# Mutating a minibinder against a nucleoside-triphosphatase

The target is cancer-related nucleoside-triphosphatase isoform X1.

Target sequence: MAHGYQHVFLTGPPGIGKTTIIEKVCKELRLKSISMKGFFTAELREDGKRVGFDIISLDGNRCPLARIGIDSEGTGPKVGQYVVKSFESVALPILQTEMSHVTVLDEVGKMELFSQRFELAVKNVFATNTSILGTIPLQKGRPIPLVEFIRTHPSVKLFTVDYKNRDSVPYEIVNLLASAGESHGKP

Starting binder: MTEEEVFELFFELKSLLAQGKKKEAKKLAKKYGVSINEREEDGFLIFELNLKNTGWRVEISVEKQ

A model of the two together, with the target as the first chain:
């Protein structure tokens, strides 16, 4: 039948601009009156050092995802804490409630996937009419089953973001996601 | 262990626990010095993993069978 892409995912090195691309796409989709829900991951820094990550929903709810490195002397063991229940309090309601045309998942990554609840919710979203706009990590170390499921899924268009394409990719994504909305019989 | 190695170990333990392979998870955890504490919450199992003699920890949620 139609083998067009329903979902878009970005991958690429940290700092290449994946979140910036997501934000630009979201801005353009809003101008087209396309409904959206979801979240993105925000890195927290103090004095230039990474101290953790938060999740920020598109409607502004915020929660801790991880907190890292409380040893101020830098020579002792570092404390790492992954706050799965906090993450779940924001992420799961987004995935388990009324569908939007686009669902933003920045990121479906290692920290988030300590939650099997989240993993199952993401799989269920693939069975719905929403179009996912998300990110996944580069393949590094042991493959993560859900990430590889996404990377090889026939309905997923995967962009590997680099310096050559990062300025053009947002336009491709907007066109793809706006076209998918026409196919969905958008409410 | 590096941060990446700790993360990979914790994620492998999560994978085993999510599959209900508690024996395999405990064997791997013992090999690397990870303590596993389990509790139940609202039909889910919550596992707290701690790498002994470090500050590295994670909570893992899995569905009960």
């Amino acid at each position: 039948m139609a083998h067009g892409y329903q979902h878009v995912f970005l991958t690429g090195p940290p700092g290449i601009g994946k979140t910036t691309i997501i934000e630009k796409v979201c801005k353009e989709l809003r101008l087209k009156s396309i409904s959206m829900k979801g979240f993105f991951t925000a890195e927290l820094r103090e004095d230039g050092k990474r101290v953790g990550f938060d999740i920020i929903s598109l409607d502004g709810n915020r929660c801790p995802l991880a907190r890292i490195g409380i040893d101020s002397e830098g020579t002792g063991p570092k404390v790492g804490q992954y706050v799965v229940k906090s993450f779940e309090s924001v992420a799961l309601p987004i995935l388990q409630t009324e569908m939007s045309h686009v669902t933003v998942l920045d990121e479906v990554g290692k920290m988030e996937l300590f939650s099997q609840r989240f993993e199952l919710a993401v799989k269920n979203v693939f069975a719905t009419n929403t179009s996912i706009l998300g990110t996944i990590p580069l393949q590094k170390g042991r493959p993560i089953p859900l990430v590889e499921f996404i990377r090889t899924h026939p309905s997923v268009k995967l962009f590997t973001v680099d310096y050559k394409n990062r300025d053009s990719v947002p336009y491709e994504i907007v066109n793809l996601l706006a076209s998918a909305g026409e196919s969905h019989g958008k409410p | 262990m590096t941060e990446e190695e700790v993360f990979e170990l914790f994620f492998e333990l999560k994978s085993l626990l999510a599959q209900g392979k508690k024996k395999e998870a405990k064997k791997l955890a013992k090999k690397y010095g990870v303590s596993i504490n389990e509790r139940e919450e609202d039909g889910f199992l919550i596992f707290e993993l701690n790498l002994k003699n470090t500050g590295w920890r994670v909570e893992i949620s899995v569905e009960k069978q």

Every structure and every change in binding described here is a computed prediction, not a measurement.

## 1. N53S

Binder loop residue N53 makes no lasting contact with the target. Shortening it to serine is predicted to be neutral. S53 also stays clear of the target, which probably explains the tolerance. The starting binder remains the parent, the best design so far, on which each candidate is built.

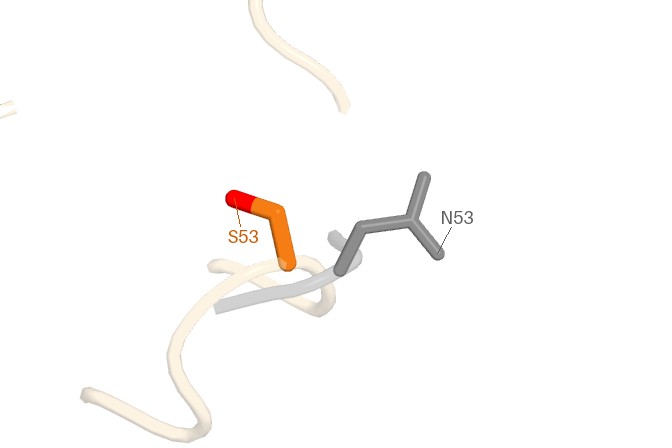
N53S, with the old side chain gray and the new one orange; target residues, blue in close-ups, are too distant to appear here. Each close-up shows one of several predicted models, with close polar atoms joined by dashes; only those that persist from model to model count as bonds in the text.

## 2. F7H, F10Y, F11I

These phenylalanines in the binder's first helix all touch target F114. F7 also meets target Y82, K110 and M111, and F11 meets target L113 and I144. Predicted binding is far weaker, and the parent stays. The candidate cannot be placed reliably on the target. More polar or smaller side chains probably disrupt a hydrophobic cluster, though their individual effects are unresolved.

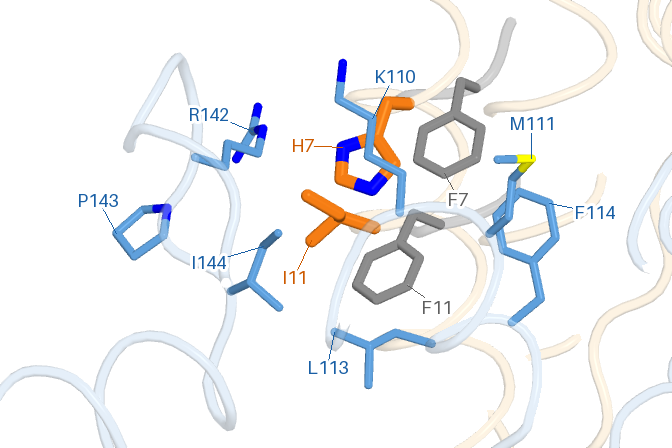
F7H and F11I, with target K110, M111, L113, F114 and I144.

## 3. V58H

V58, on the binder's third strand, rests against target Y82 and F114. Histidine is predicted to be deleterious and is dropped. H58 keeps only F114, and binder R57 loses its packing against target Q81. A larger, polar ring seems ill suited to this aromatic patch.

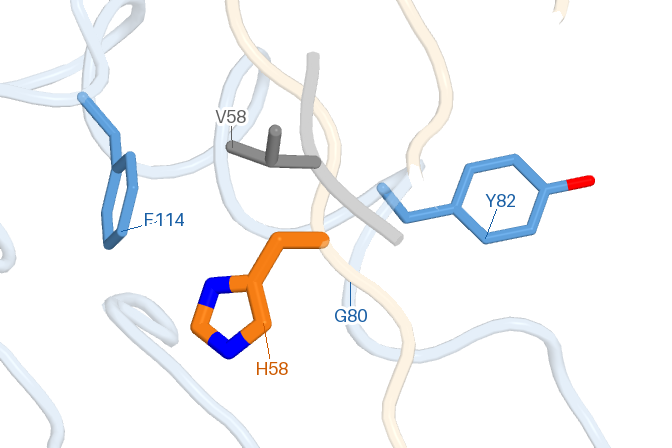
V58H beside target G80, Y82 and F114.

## 4. R57L

On the same strand, R57 forms a backbone hydrogen bond with target G80 and lies against target Q81. The leucine candidate is predicted to bind more weakly and is set aside. L57 only grazes G80, suggesting that the side chain helps position the backbone for pairing.

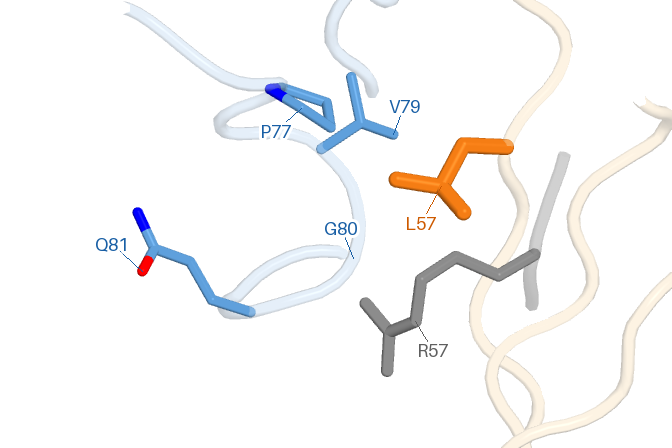
R57L near target V79, G80 and Q81.

## 5. F11G

This mutation removes the helix 1 ring that contacts target L113, F114 and I144. Predicted binding is weaker, so F11 stays. No dependable bound arrangement emerges. Glycine offers no side chain to bury and may also loosen the helix.

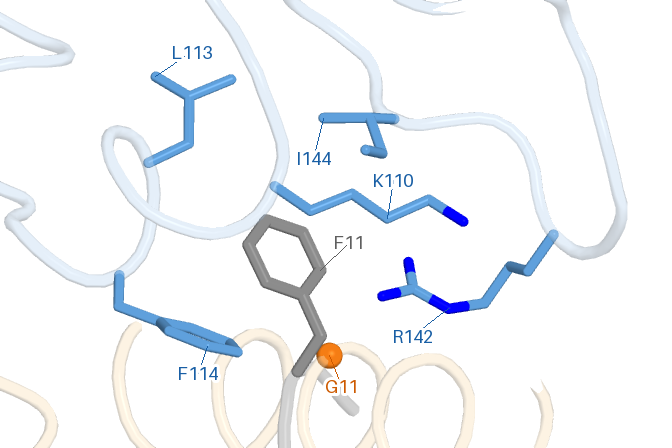
F11G, with target L113, F114 and I144.

## 6. E12Y, V62N, E63S

In helix 1, E12 forms a salt bridge with target R142. On strand 3, V62 touches target Q116, while E63 bonds to Q116 through its backbone and contacts target L120. The combination is predicted to be deleterious and is discarded. Y12 touches R142 without pairing charges, N62 hardly reaches Q116, and S63 adds a Q116 hydrogen bond but leaves L120. Any of these losses could contribute.

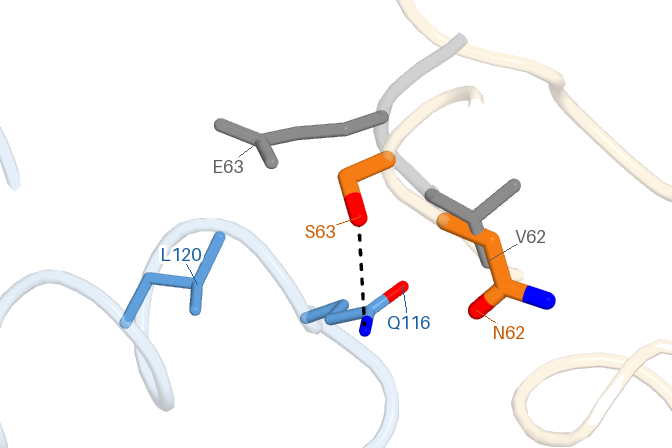
E63S and V62N beside target Q116 and L120.

## 7. F11Q, N53Q, E59Y

Binder F11 contacts target L113, F114 and I144; loop residue N53 has no steady partner; and E59, on strand 3, brushes target Y82, V84, K85 and F114. This candidate is predicted to bind more weakly, leaving the parent unchanged. Neither glutamine engages the target. Y59 meets target G80, Q81 and V84, but binder R57 and V58 lose some packing. Losing F11 is a plausible cause, given F11G, but is not isolated here.

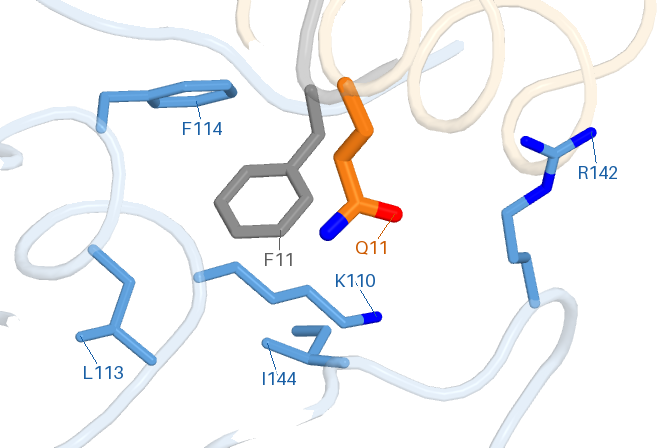
F11Q near target L113, F114 and I144.

## 8. S61N

On strand 3, S61 hydrogen-bonds to target E88 and pairs with the backbone of target F114 and Q116. With asparagine, predicted binding is much stronger, and this candidate becomes the parent. N61 keeps those bonds, nestles against target S115 and R117, and adds hydrogen bonds to the backbone of Q116 and R117. Its longer amide side chain apparently reaches groups that serine serves less well.

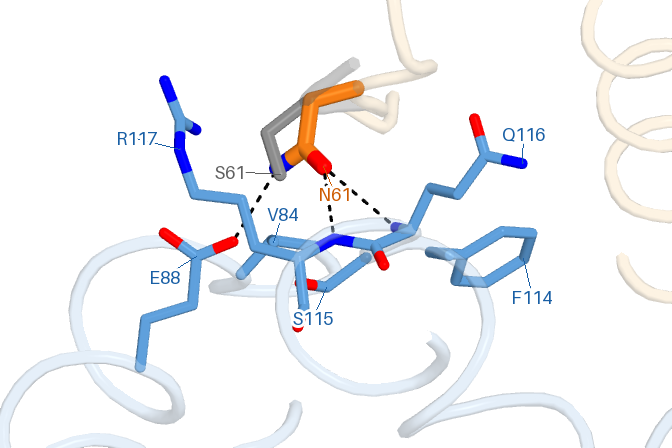
S61N, with target E88, F114, S115, Q116 and R117.

## 9. E63L

Further along strand 3, E63 touches target L120 and bonds through its backbone to target Q116. Leucine is predicted to be beneficial and joins S61N in the parent. The partners are unchanged, so the gain may come from setting a nonpolar side chain, in place of a charge, against L120.

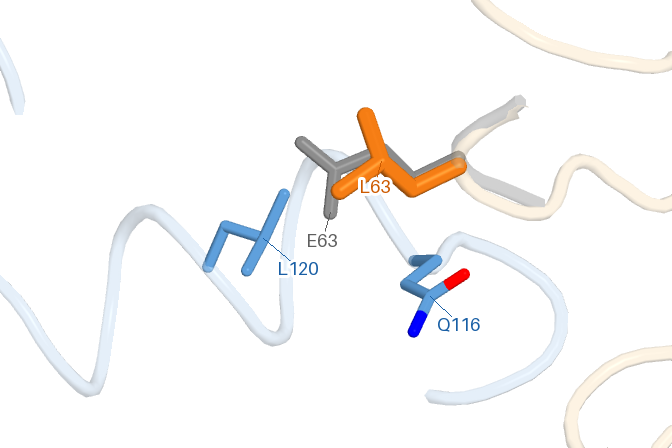
E63L beside target Q116 and L120.

## 10. V58I

This mutation adds one carbon to the strand 3 valine facing target Y82 and F114. Predicted binding is much weaker, and valine is retained. I58 touches both rings, but binder R57 loses a hydrogen bond to target Q81. Extra bulk may shift the strand, although the contacts hardly explain so large a penalty.

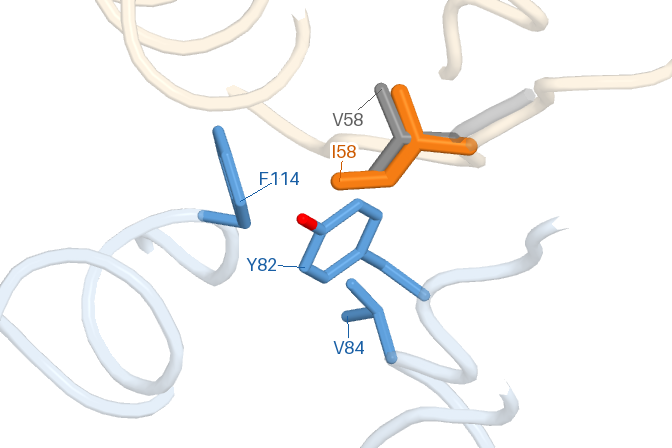
V58I, with target Y82, V84 and F114.

## 11. G55N

Binder loop residue G55 makes a backbone hydrogen bond with target G80. Asparagine is predicted to be neutral, and the parent stands. N55 preserves the bond and adds contact with target V79, which seems to bring little net benefit.

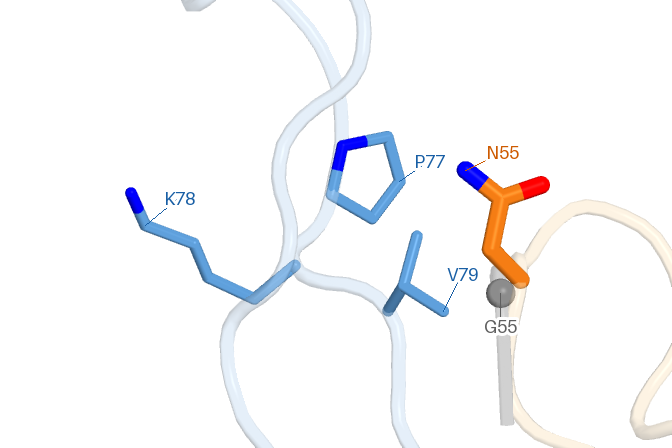
G55N near target P77, K78 and V79.

## 12. V58Y

Here tyrosine replaces the strand 3 valine that sits against target Y82 and F114. The mutation is predicted to be strongly deleterious and is rejected. Y58 keeps F114 but trades Y82 for target V79 and G80. Binder F7 and F10 also lose Y82, and binder R57 slips off target Q81, suggesting that the ring crowds its neighbors.

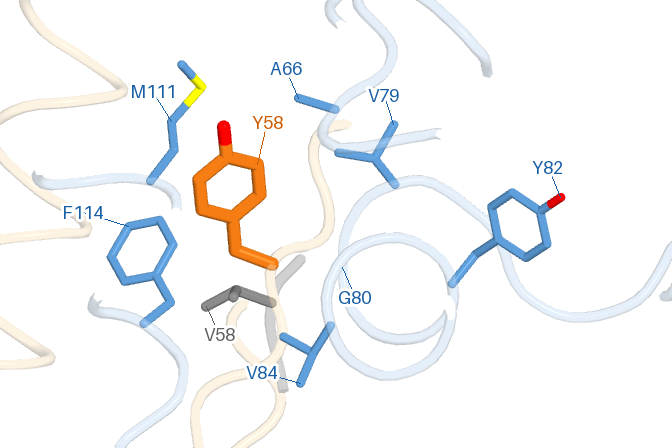
V58Y among target V79, G80, Y82 and F114.

## 13. F44M

In the parent, F44 on strand 2 lies against target R117 and L120. The methionine candidate is predicted to bind far more weakly and is not kept. M44 retains only R117, while binder N61 loses its backbone bond to target F114 and its contact with target S115. The rigid ring may brace this end of the interface.

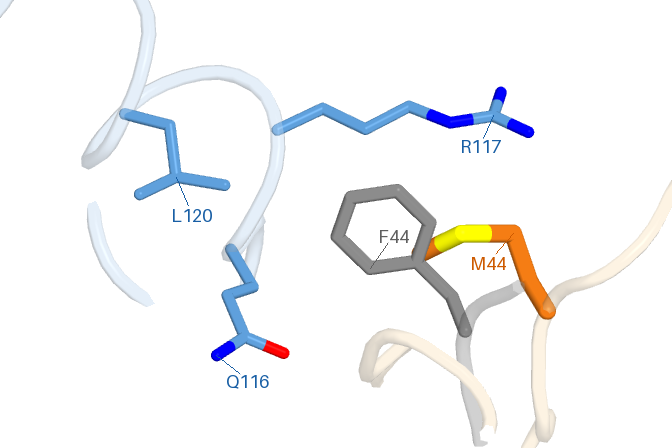
F44M, with target Q116, R117 and L120.

## 14. E8F

E8, in helix 1, forms a salt bridge with target K110. Predicted binding is far weaker with phenylalanine, so E8 stays. F8 lies against K110 but cannot balance its charge, the likeliest cost. Elsewhere, binder E59 gains contact with target K85, and binder L63 loses target L120.

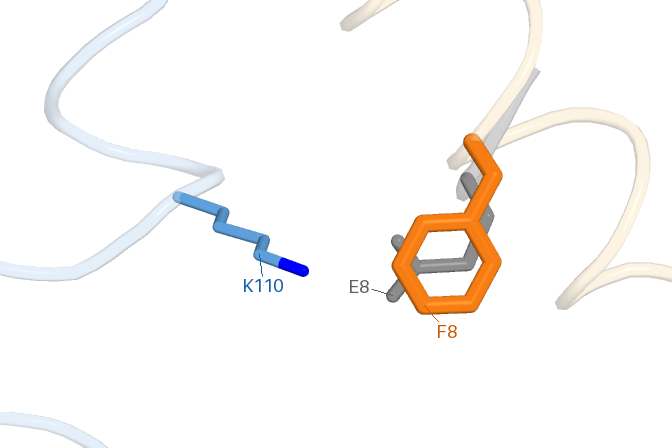
E8F beside target K110.

## 15. L17F, K52I, G55N

Binder L17 in helix 1 and K52 in a loop have no steady target partners, while G55 bonds to the backbone of target G80. The candidate is predicted to bind more tightly, and all three mutations pass into the parent. F17 and I52 remain off the interface. N55 touches target V79 but loses the G80 bond, and binder R57 loses its hydrogen bond to target Q81. These contacts do not explain the gain. Since G55N alone appears neutral, one or both other mutations probably contribute, perhaps through the binder's fold.

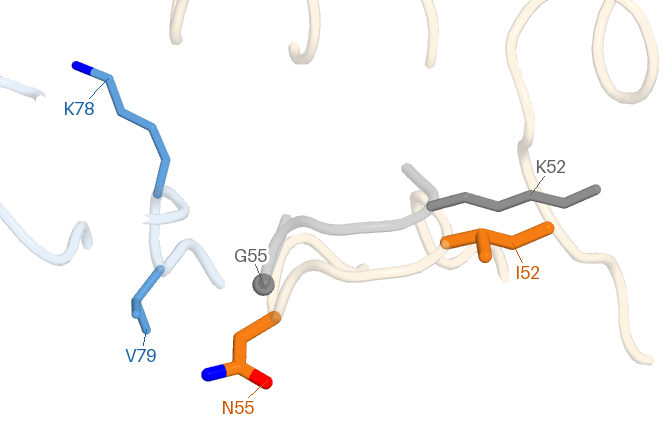
G55N and K52I near target K78 and V79.

## 16. F44Y, I46L, E59F

On strand 2, F44 contacts target R117 and L120, and I46 skims R117; on strand 3, E59 touches target K85. The set is predicted to be strongly deleterious and is dropped. Y44 loses L120, L46 makes no lasting contact, and F59 moves to target V84. Helix 1 also loses some packing. The loss of L120 echoes F44M, but no single mutation can be blamed.

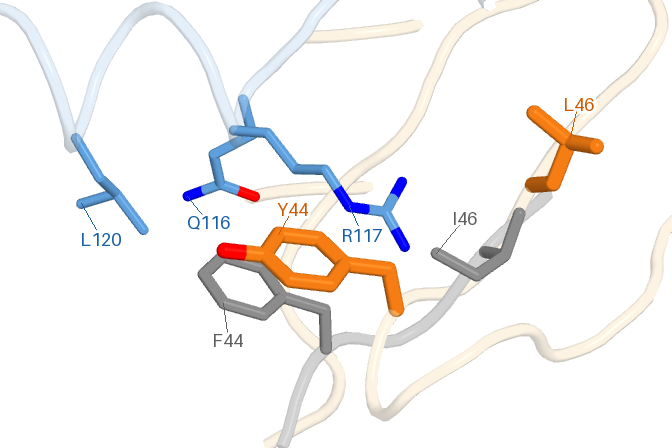
F44Y and I46L, with target Q116, R117 and L120.

## 17. F11S, V58I, N61S

In helix 1, F11 contacts target K110, L113, F114 and I144. On strand 3, V58 meets target Y82 and F114, and N61 engages target E88 and F114 through R117. Predicted binding is much weaker, and the parent is kept. S11 scarcely reaches F114, I58 keeps its partners, and S61 loses S115 and R117. Binder E3, F7 and F10 also shed contacts. Earlier single mutations suggest that all three changes could be costly.

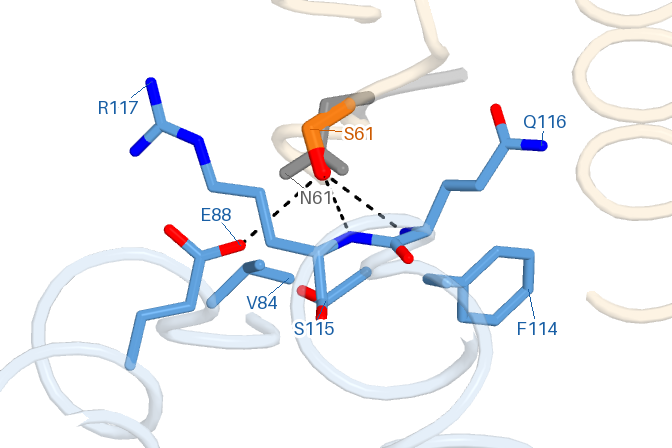
N61S, with target E88, F114, S115, Q116 and R117.

## The resulting design

Candidate 15 is the best overall. It carries L17F, K52I, G55N, S61N and E63L, and is predicted to bind far more tightly than the starting binder.

Final binder: MTEEEVFELFFELKSLFAQGKKKEAKKLAKKYGVSINEREEDGFLIFELNLINTNWRVEINVLKQ

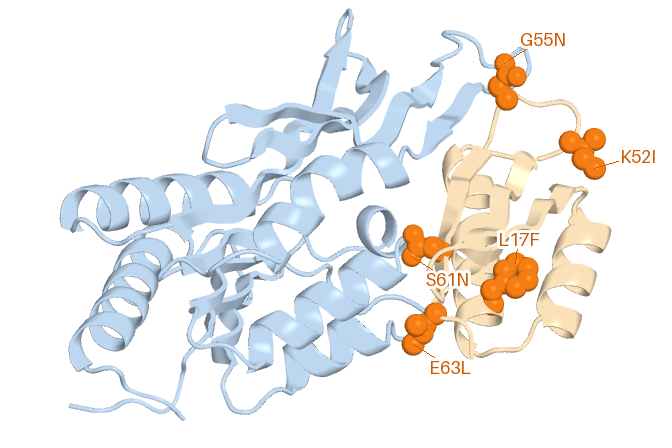
The final complex, with the target pale blue, the binder pale orange and the mutated side chains as orange spheres.

## What the predictions favor

The predictions favor a hydrophobic center around target Y82, L113 and F114, covered by binder F7, F10 and F11, although only F11 is tested alone. Beside them, binder position 58 prefers a compact valine over histidine, isoleucine or tyrosine.

Along the binder's third strand, the models favor R57 for backbone pairing at target G80, asparagine at 61 for hydrogen bonds to target E88, Q116 and R117, and leucine at 63 against target L120. Binder F44 supplies a ring against R117 and L120, and binder E8 an acid opposite target K110.

The changes to avoid are stripping the helix of its aromatic rings, enlarging position 58, replacing F44 with a flexible chain, and making E8 or R57 hydrophobic. A new contact is not enough to improve predicted binding, especially when neighboring residues lose theirs.